Biochemist: Which surface does this minibinder cover? The target is a group 1 truncated hemoglobin from Pseudomonadaceae, with this sequence: MRVLAIILISLLALWGCRSGPPESQPQPPDGSLFVELGGLAGISRVVDGLLFRIADDQRIVHHFAEADFERLRIQLIEQLCTESGGPCQYQGDSMAEAHAGMSITESEFQAMLEDLAAAMDEEGIAPATQRRLLTRLRPLGRDIIAH

The 94-residue binder starts as: RRRDDDDDDDLRDDARRFLKHEAFEIVLRYARENGDGPPGSRISYFEAWREIAHEMYREHRDELEQVEDPEELRALLERLEPEMERLLAELFAQ

Predicted complex (target, then binder):
Amino acid sequence: MRVLAIILISLLALWGCRSGPPESQPQPPDGSLFVELGGLAGISRVVDGLLFRIADDQRIVHHFAEADFERLRIQLIEQLCTESGGPCQYQGDSMAEAHAGMSITESEFQAMLEDLAAAMDEEGIAPATQRRLLTRLRPLGRDIIAH
Amino acid sequence: RRRDDDDDDDLRDDARRFLKHEAFEIVLRYARENGDGPPGSRISYFEAWREIAHEMYREHRDELEQVEDPEELRALLERLEPEMERLLAELFAQ
């Protein structure tokens, strides 16, 4: 009497049901951070708030005394749009070229990030959304500060 | 200390925020009409934007804070544009 063979055949049939890869690829949502920031309109308001806070920030305002007002605003909007996965192509200078001739310290870069966070908070951007953007921007600052 | 007061701080923050945006557009329009800025000017466009926004808020604070509807706030800021333009011209004339 060989009952064990019937049981083994049944177990093999259960394992044969799965042949495809799991559908578990969470698509990184293209532009989900961009949408959470409020798209181009929301990013524009955040940038205007950021620039105003910089203008009021005695730690860093001197770096912007001779900045091209319109060009700086446009470049920041395009940069945040790009870094958030939006439909922009940054068409200005590289981050290093845009900041050429500025001696930005690590503490001054941190001050700029604080001003950005406050501008996002003023616009009602969720704290988790703010953190995601700041995390993407922080490594770019290391490229600017140049050791 | 945004959390020390009631909802009135949120309304003031909205008016100040819209004023910053309107003042920016005024300064940008002036810069487009007048080039890279007046040679020998004592302030930059960046500093002029800051000064206009602060001064206009101080001068019109009660009126700006009484508006509860964003459409009415935008209409108020449009009525204030000639004053902002005049202030900008004065800042660069000095």

Structural biologist: The site is a mostly helical patch with a stretch of loop, where hydrophobic side chains lie among charged ones. All the structures and effects on binding we discuss are computed predictions, not laboratory measurements.

Biochemist: The first step makes K20F in the binder's helix 1, I43E in a loop, and F46L and H54R in helix 2. What happens?

Structural biologist: The set is predicted to be harmful, so the start remains the best design so far. Neither version can be placed reliably on the target, so contacts offer no explanation.

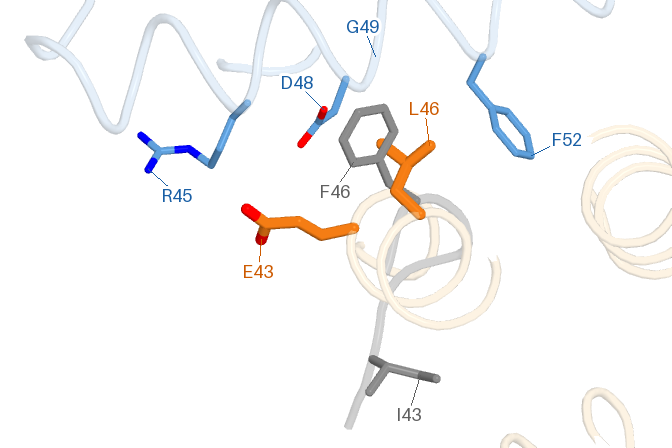
Binder edits F46L and I43E are overlaid near target R45, D48, G49 and F52, with old side chains gray, new ones orange and target residues blue. The close-ups each come from a single predicted structure, whose polar contacts are dashed; the description keeps to bonds found in a majority of the models.

Biochemist: What about R2M near the binder's N terminus, with F46L and R50E in helix 2?

Structural biologist: That is also predicted to be harmful and is dropped. R50E reverses a charge, but with both placements uncertain, I cannot say whether that matters.

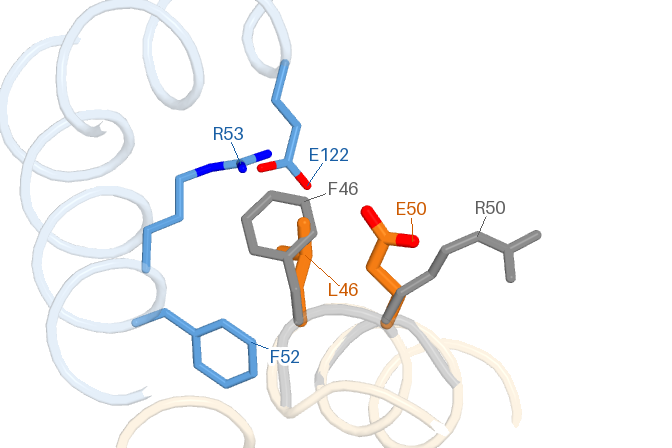
Binder edits F46L and R50E are overlaid beside target F52, R53 and E122.

Biochemist: And K20R with F46W?

Structural biologist: The pair is predicted to be harmless but brings no gain, so the start stays. Binder position 20 remains positive and 46 aromatic, and the binder still has no clear seat.

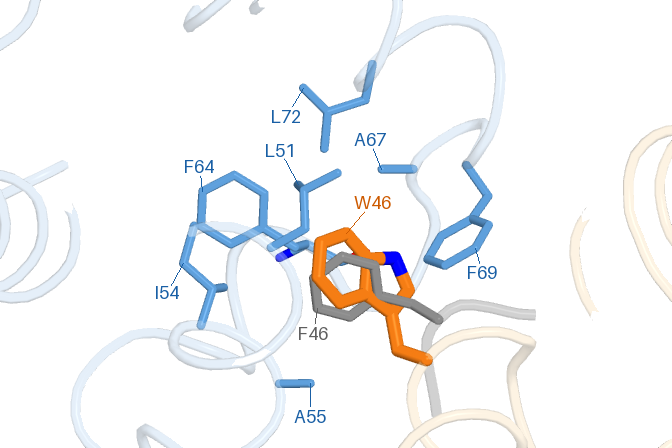
Binder edit F46W appears with target L51, A55, F64 and F69.

Biochemist: How do R17F and L28V, both in helix 1, fare?

Structural biologist: They are predicted to be harmful and are not kept. Valine generally suits helices less than leucine does, but no dependable contacts point to a cause.

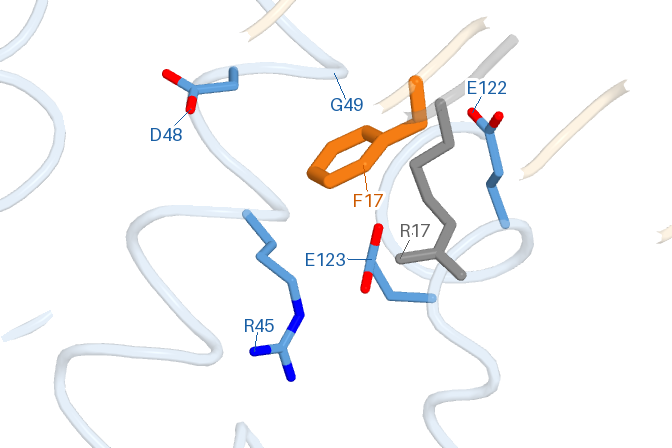
Binder edit R17F appears with target R45, D48, E122 and E123.

Biochemist: Suppose F46W comes with F24N in helix 1?

Structural biologist: This step is predicted to be harmful, leaving the start in place. One aromatic ring grows and another gives way to a polar group, but what either touches is uncertain.

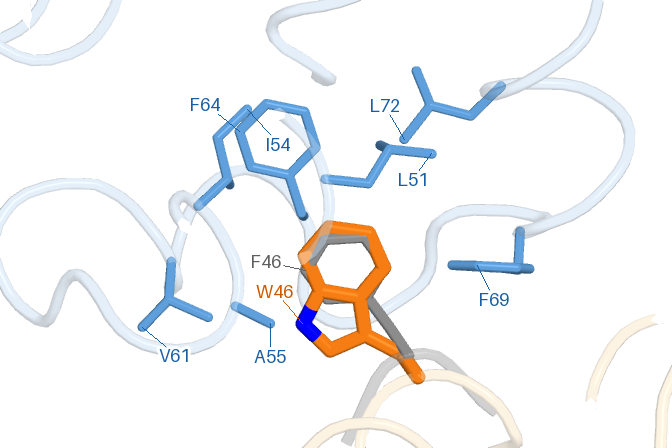
Binder edit F46W is drawn among target L51, I54, F64 and F69.

Biochemist: What comes of F24E, L28T and F46Y?

Structural biologist: Together they are predicted to be harmful and are set aside. All three make the binder more polar, and no trustworthy arrangement emerges to explain the result.

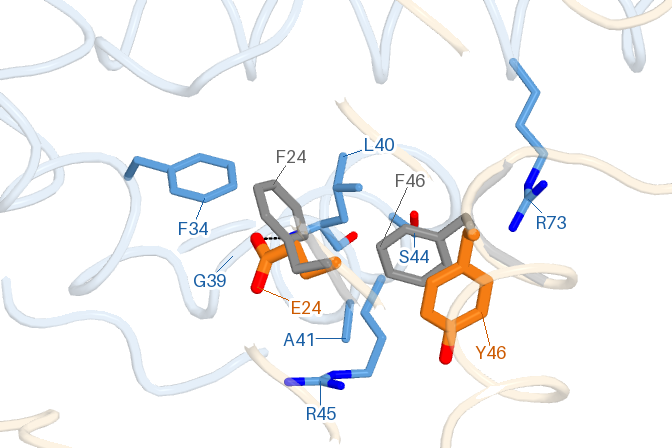
Binder edits F46Y and F24E are overlaid near target F34, L40, R45 and R73.

Biochemist: What about E25D and A31L in helix 1, with Y45G and F46L in helix 2?

Structural biologist: These are predicted to be helpful, and all four enter the best design so far. The binder now has a well-defined position. Its L46 rests against target L51, A55 and F69, a hydrophobic patch suited to leucine. Binder L31 also leans on F69, G45 grazes it, and D25 has no consistent partner. Nonpolar packing around F69 may settle the binder, but F46L appeared in two losing steps, so it cannot take the credit alone.

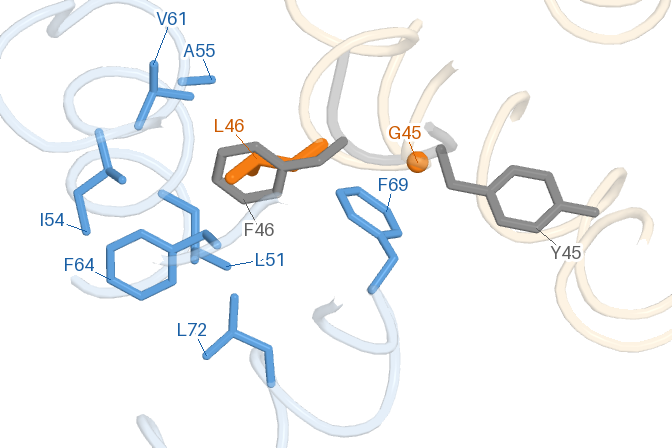
Binder edits F46L and Y45G appear with target L51, A55, F64 and F69.

Biochemist: From there, what do F24D, L46A, W49K and A53I do?

Structural biologist: They are predicted to be very harmful and are discarded. Beforehand, binder F24 lies against target F69 and R73. On helix 2, W49 spans target D48, L51, F52 and F69, while A53 meets F52. Afterwards the placement is unreliable. Replacing two aromatics with charges while shortening L46 probably strips the hydrophobic center of the interface.

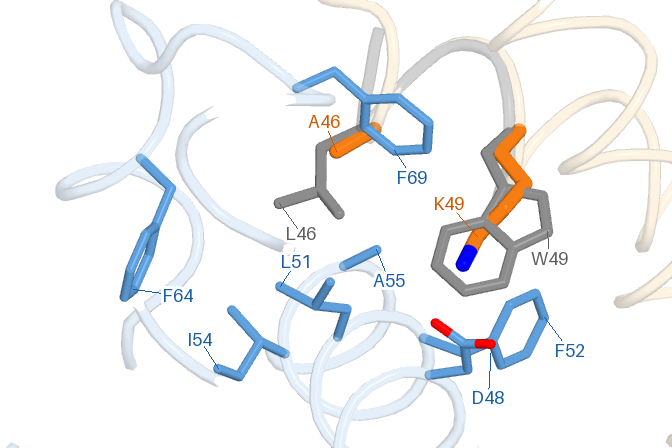
Binder edits W49K and L46A are overlaid near target D48, L51, F52 and F69.

Biochemist: And L31S and R32Y in helix 1, with L46Q and R50L?

Structural biologist: The combination is predicted to be harmful, so it is dropped. The original leucines both touch target F69, binder R32 forms a salt bridge with target E70, and binder R50 lies along target A55 and D56. The variant has no settled position. It plausibly mismatches both kinds of surface, offering polar groups to the oily patch and removing positive charges beside acids.

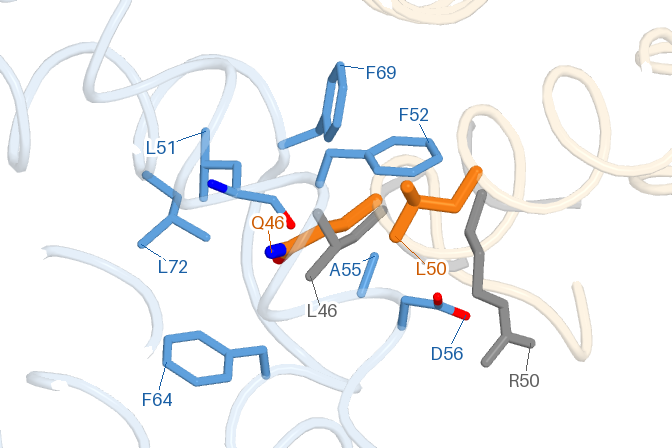
Binder edits L46Q and R50L are overlaid near target L51, A55, D56 and F69.

Biochemist: How about R17A and W49I, with the loop edits D36N and S44L?

Structural biologist: This step is predicted to be severely harmful and is not carried forward. Before it, binder R17 skims target E122 and E123, binder S44 brushes target A65, and binder D36 sits near the similarly charged target D68. After it, no contacts can be assigned reliably. I suspect isoleucine cannot replace the broad ring of W49, though that edit is not isolated.

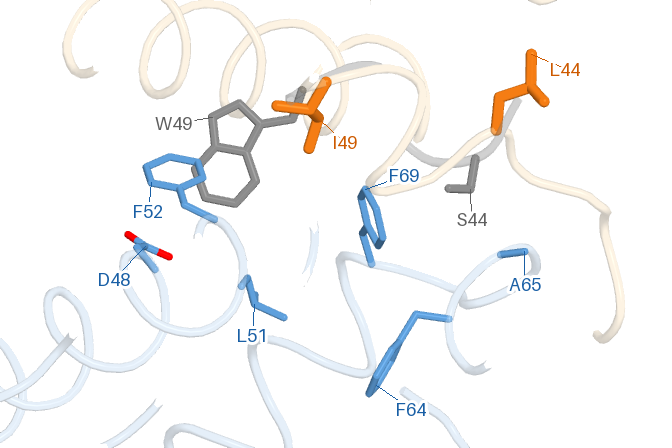
Binder edits W49I and S44L appear with target L51, F52, A65 and F69.

Biochemist: What follows from D13R and F18E in helix 1, plus A53V?

Structural biologist: They are predicted to be helpful and are all kept. Binder D13 has no regular partner, whereas R13 just reaches target E122, E123 and G124, where a positive charge should suit the acids. Binder V53 keeps alanine's contact with target F52 using a larger nonpolar group, and E18, like F18, makes no lasting contact here. Elsewhere, binder R17 settles against target E123 and, despite their shared charge, R45, while binder D36 leaves target D68. The benefit could have several sources.

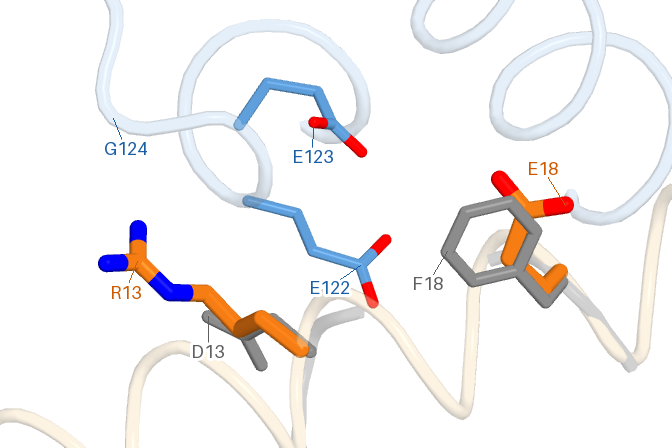
Binder edits D13R and F18E are overlaid beside target E122, E123 and G124.

Biochemist: What do L28I and R50K change?

Structural biologist: They are predicted to be harmless, with too little difference to be adopted. Binder I28 keeps target E70 and adds F69. Binder K50, like arginine, touches target F52 and A55 and forms a salt bridge with D56, so either positive residue seems acceptable. Meanwhile, binder L46 loses target F64, and binder H54 loses its hydrogen bond to D56.

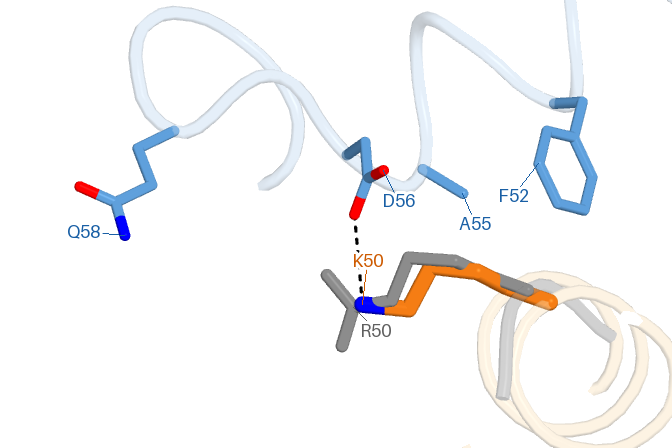
Binder edit R50K appears with target F52, A55, D56 and Q58.

Biochemist: And E47Y with H54Y, both in helix 2?

Structural biologist: This pair is predicted to be harmless, and the best design so far stands. Binder Y47 reaches target V61 and A65, where glutamate makes no regular contact. Binder Y54 preserves histidine's contact with target F52 and hydrogen bond to D56. Binder L46 again loses target F64, which may offset the additions; extra contacts need not improve a design.

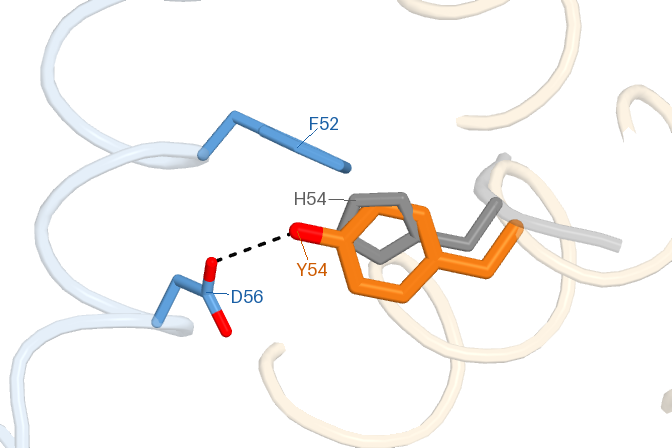
Binder edit H54Y appears with target F52 and D56.

Biochemist: What happens with K20Y and the loop edit P38G?

Structural biologist: They are predicted to be very helpful, and both carry forward. Binder K20 touches target F52 and forms a salt bridge with E122. Y20 instead lies across target D48, G49 and F52 and hydrogen bonds to E122. Glycine leaves an open spot on a helix that a flat ring can cover, which may explain the gain. Binder position 38 has no stable target contact either way, but an effect through the loop remains possible.

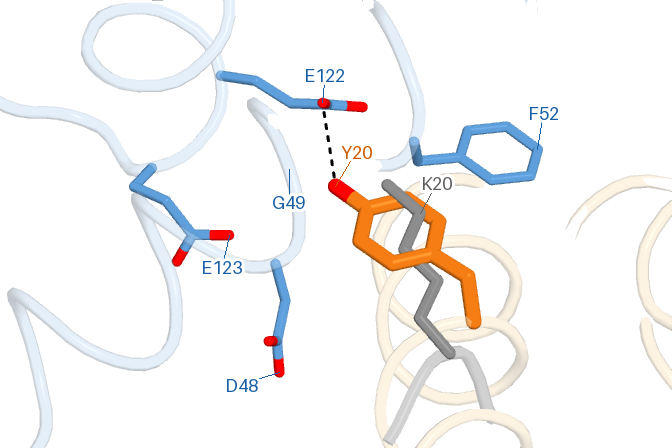
Binder edit K20Y appears with target D48, G49, F52 and E122.

Biochemist: How do Y20R, L46M and R50Q turn out?

Structural biologist: They are predicted to be strongly harmful and are rejected. Binder R20 keeps target G49 and F52 and pairs with E122, but loses D48. Binder M46 retains leucine's partners and adds target I54. Binder Q50 gives up arginine's hydrogen bond to the backbone of target A55, along with its charge beside D56. Losing the ring at 20 and the charge at 50 are plausible causes, though methionine cannot be cleared.

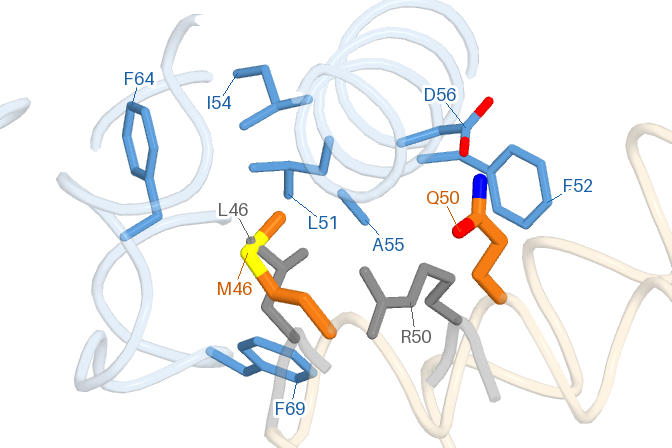
Binder edits L46M and R50Q appear with target L51, I54, A55 and D56.

Biochemist: What about F24A, L28I and E33A, all in helix 1?

Structural biologist: This step is predicted to be helpful and becomes the best design so far. Binder A24 keeps target F69 but releases R73, which I28 picks up alongside F69 and E70. Binder position 33 stays out of the interface. Since L28I brought no gain alongside R50K, it may work better beside a smaller residue 24. The improvement comes even though binder L31 leaves F69 and binder D36 returns near target D68.

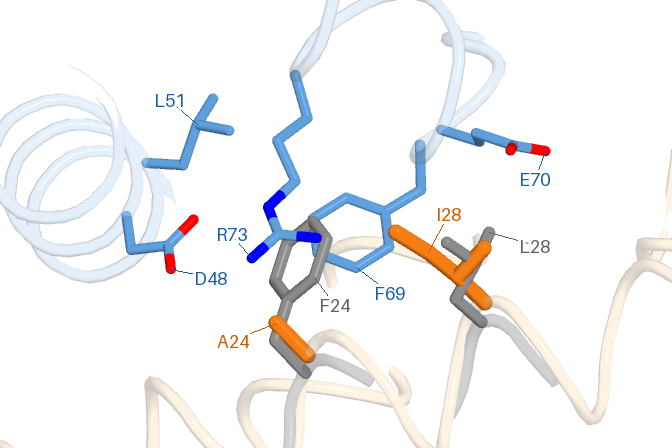
Binder edits F24A and L28I appear with target F69, E70 and R73.

Biochemist: And D25N, I28E, G45N and L46F?

Structural biologist: Those are predicted to be highly harmful, and none is kept. Beforehand, binder D25 forms a salt bridge with target R73, while binder I28, L46 and, faintly, G45 touch target F69. Afterwards the binder has no dependable placement. Likely contributors are the lost charge pair, an acid facing target E70, and crowding around F69.

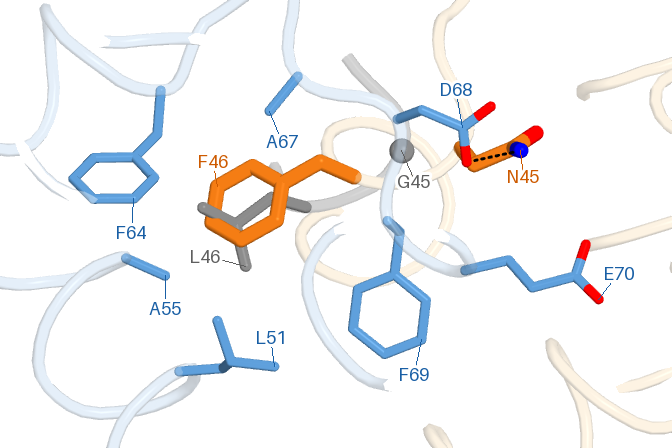
Binder edits L46F and G45N appear with target L51, A55, F64 and F69.

Biochemist: What do the loop edits S41N, R42G and I43E do?

Structural biologist: They are predicted to be harmless, with no advantage, and are left out. None of these positions holds onto the target before or after, which may explain the tolerance. Binder D36 moves away from target D68 without evident benefit.

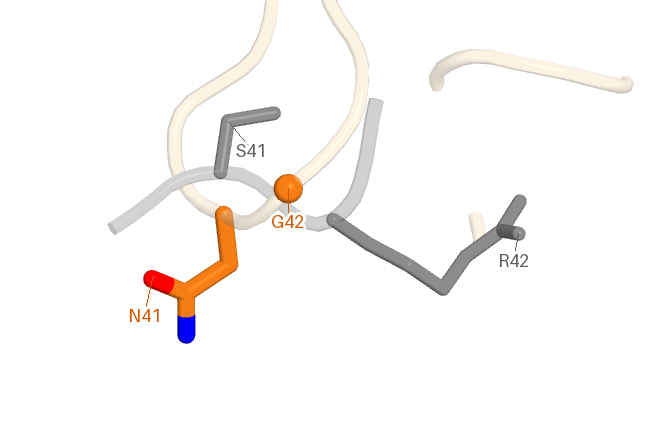
Binder edits S41N and R42G are shown, with no target residue near enough to draw.

Biochemist: Which design is best overall?

Structural biologist: The one carrying D13R, F18E, K20Y, F24A, E25D, L28I, A31L, E33A, P38G, Y45G, F46L and A53V. It is predicted to be far better than the start, with a confidently modelled interface. Its sequence is: RRRDDDDDDDLRRDARRELYHEAADIVIRYLRANGDGGPGSRISGLEAWREIVHEMYREHRDELEQVEDPEELRALLERLEPEMERLLAELFAQ

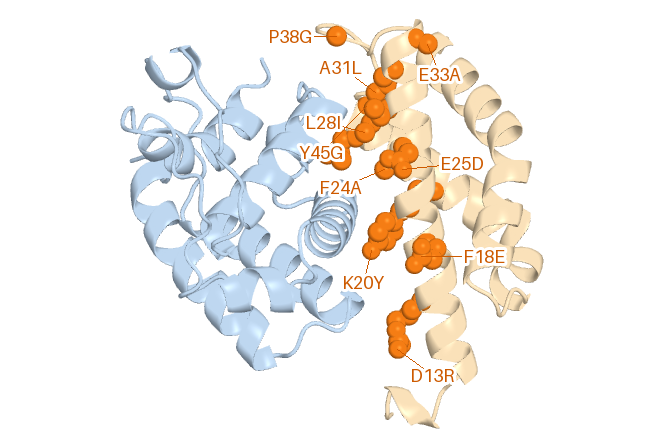
The whole final complex shows the target in pale blue and the binder in pale orange, with side chains that differ from the start as orange spheres.

Biochemist: So what does this target want from a binder?

Structural biologist: The predictions favor nonpolar cover over target L51, F52, A55 and F69. On the binder, that means leucine at 46, a broad tryptophan at 49, valine at 53, and compact A24, V27 and I28 around F69. At 20 they favor tyrosine, which covers target G49 while hydrogen bonding to E122.

Around that center, they favor complementary charges: binder R17 with target E123, binder E18 with target R45, binder D25 with target R73, binder R32 with target E70, and arginine or lysine at binder position 50 with target D56. Binder H21 and H54 add hydrogen bonds to target acids.

They disfavor combinations that put polar or charged groups at binder positions 24, 28 or 46, replace W49 or Y20, or remove the positive charge at 50. Because every step changes several residues, these preferences for individual positions remain inferences.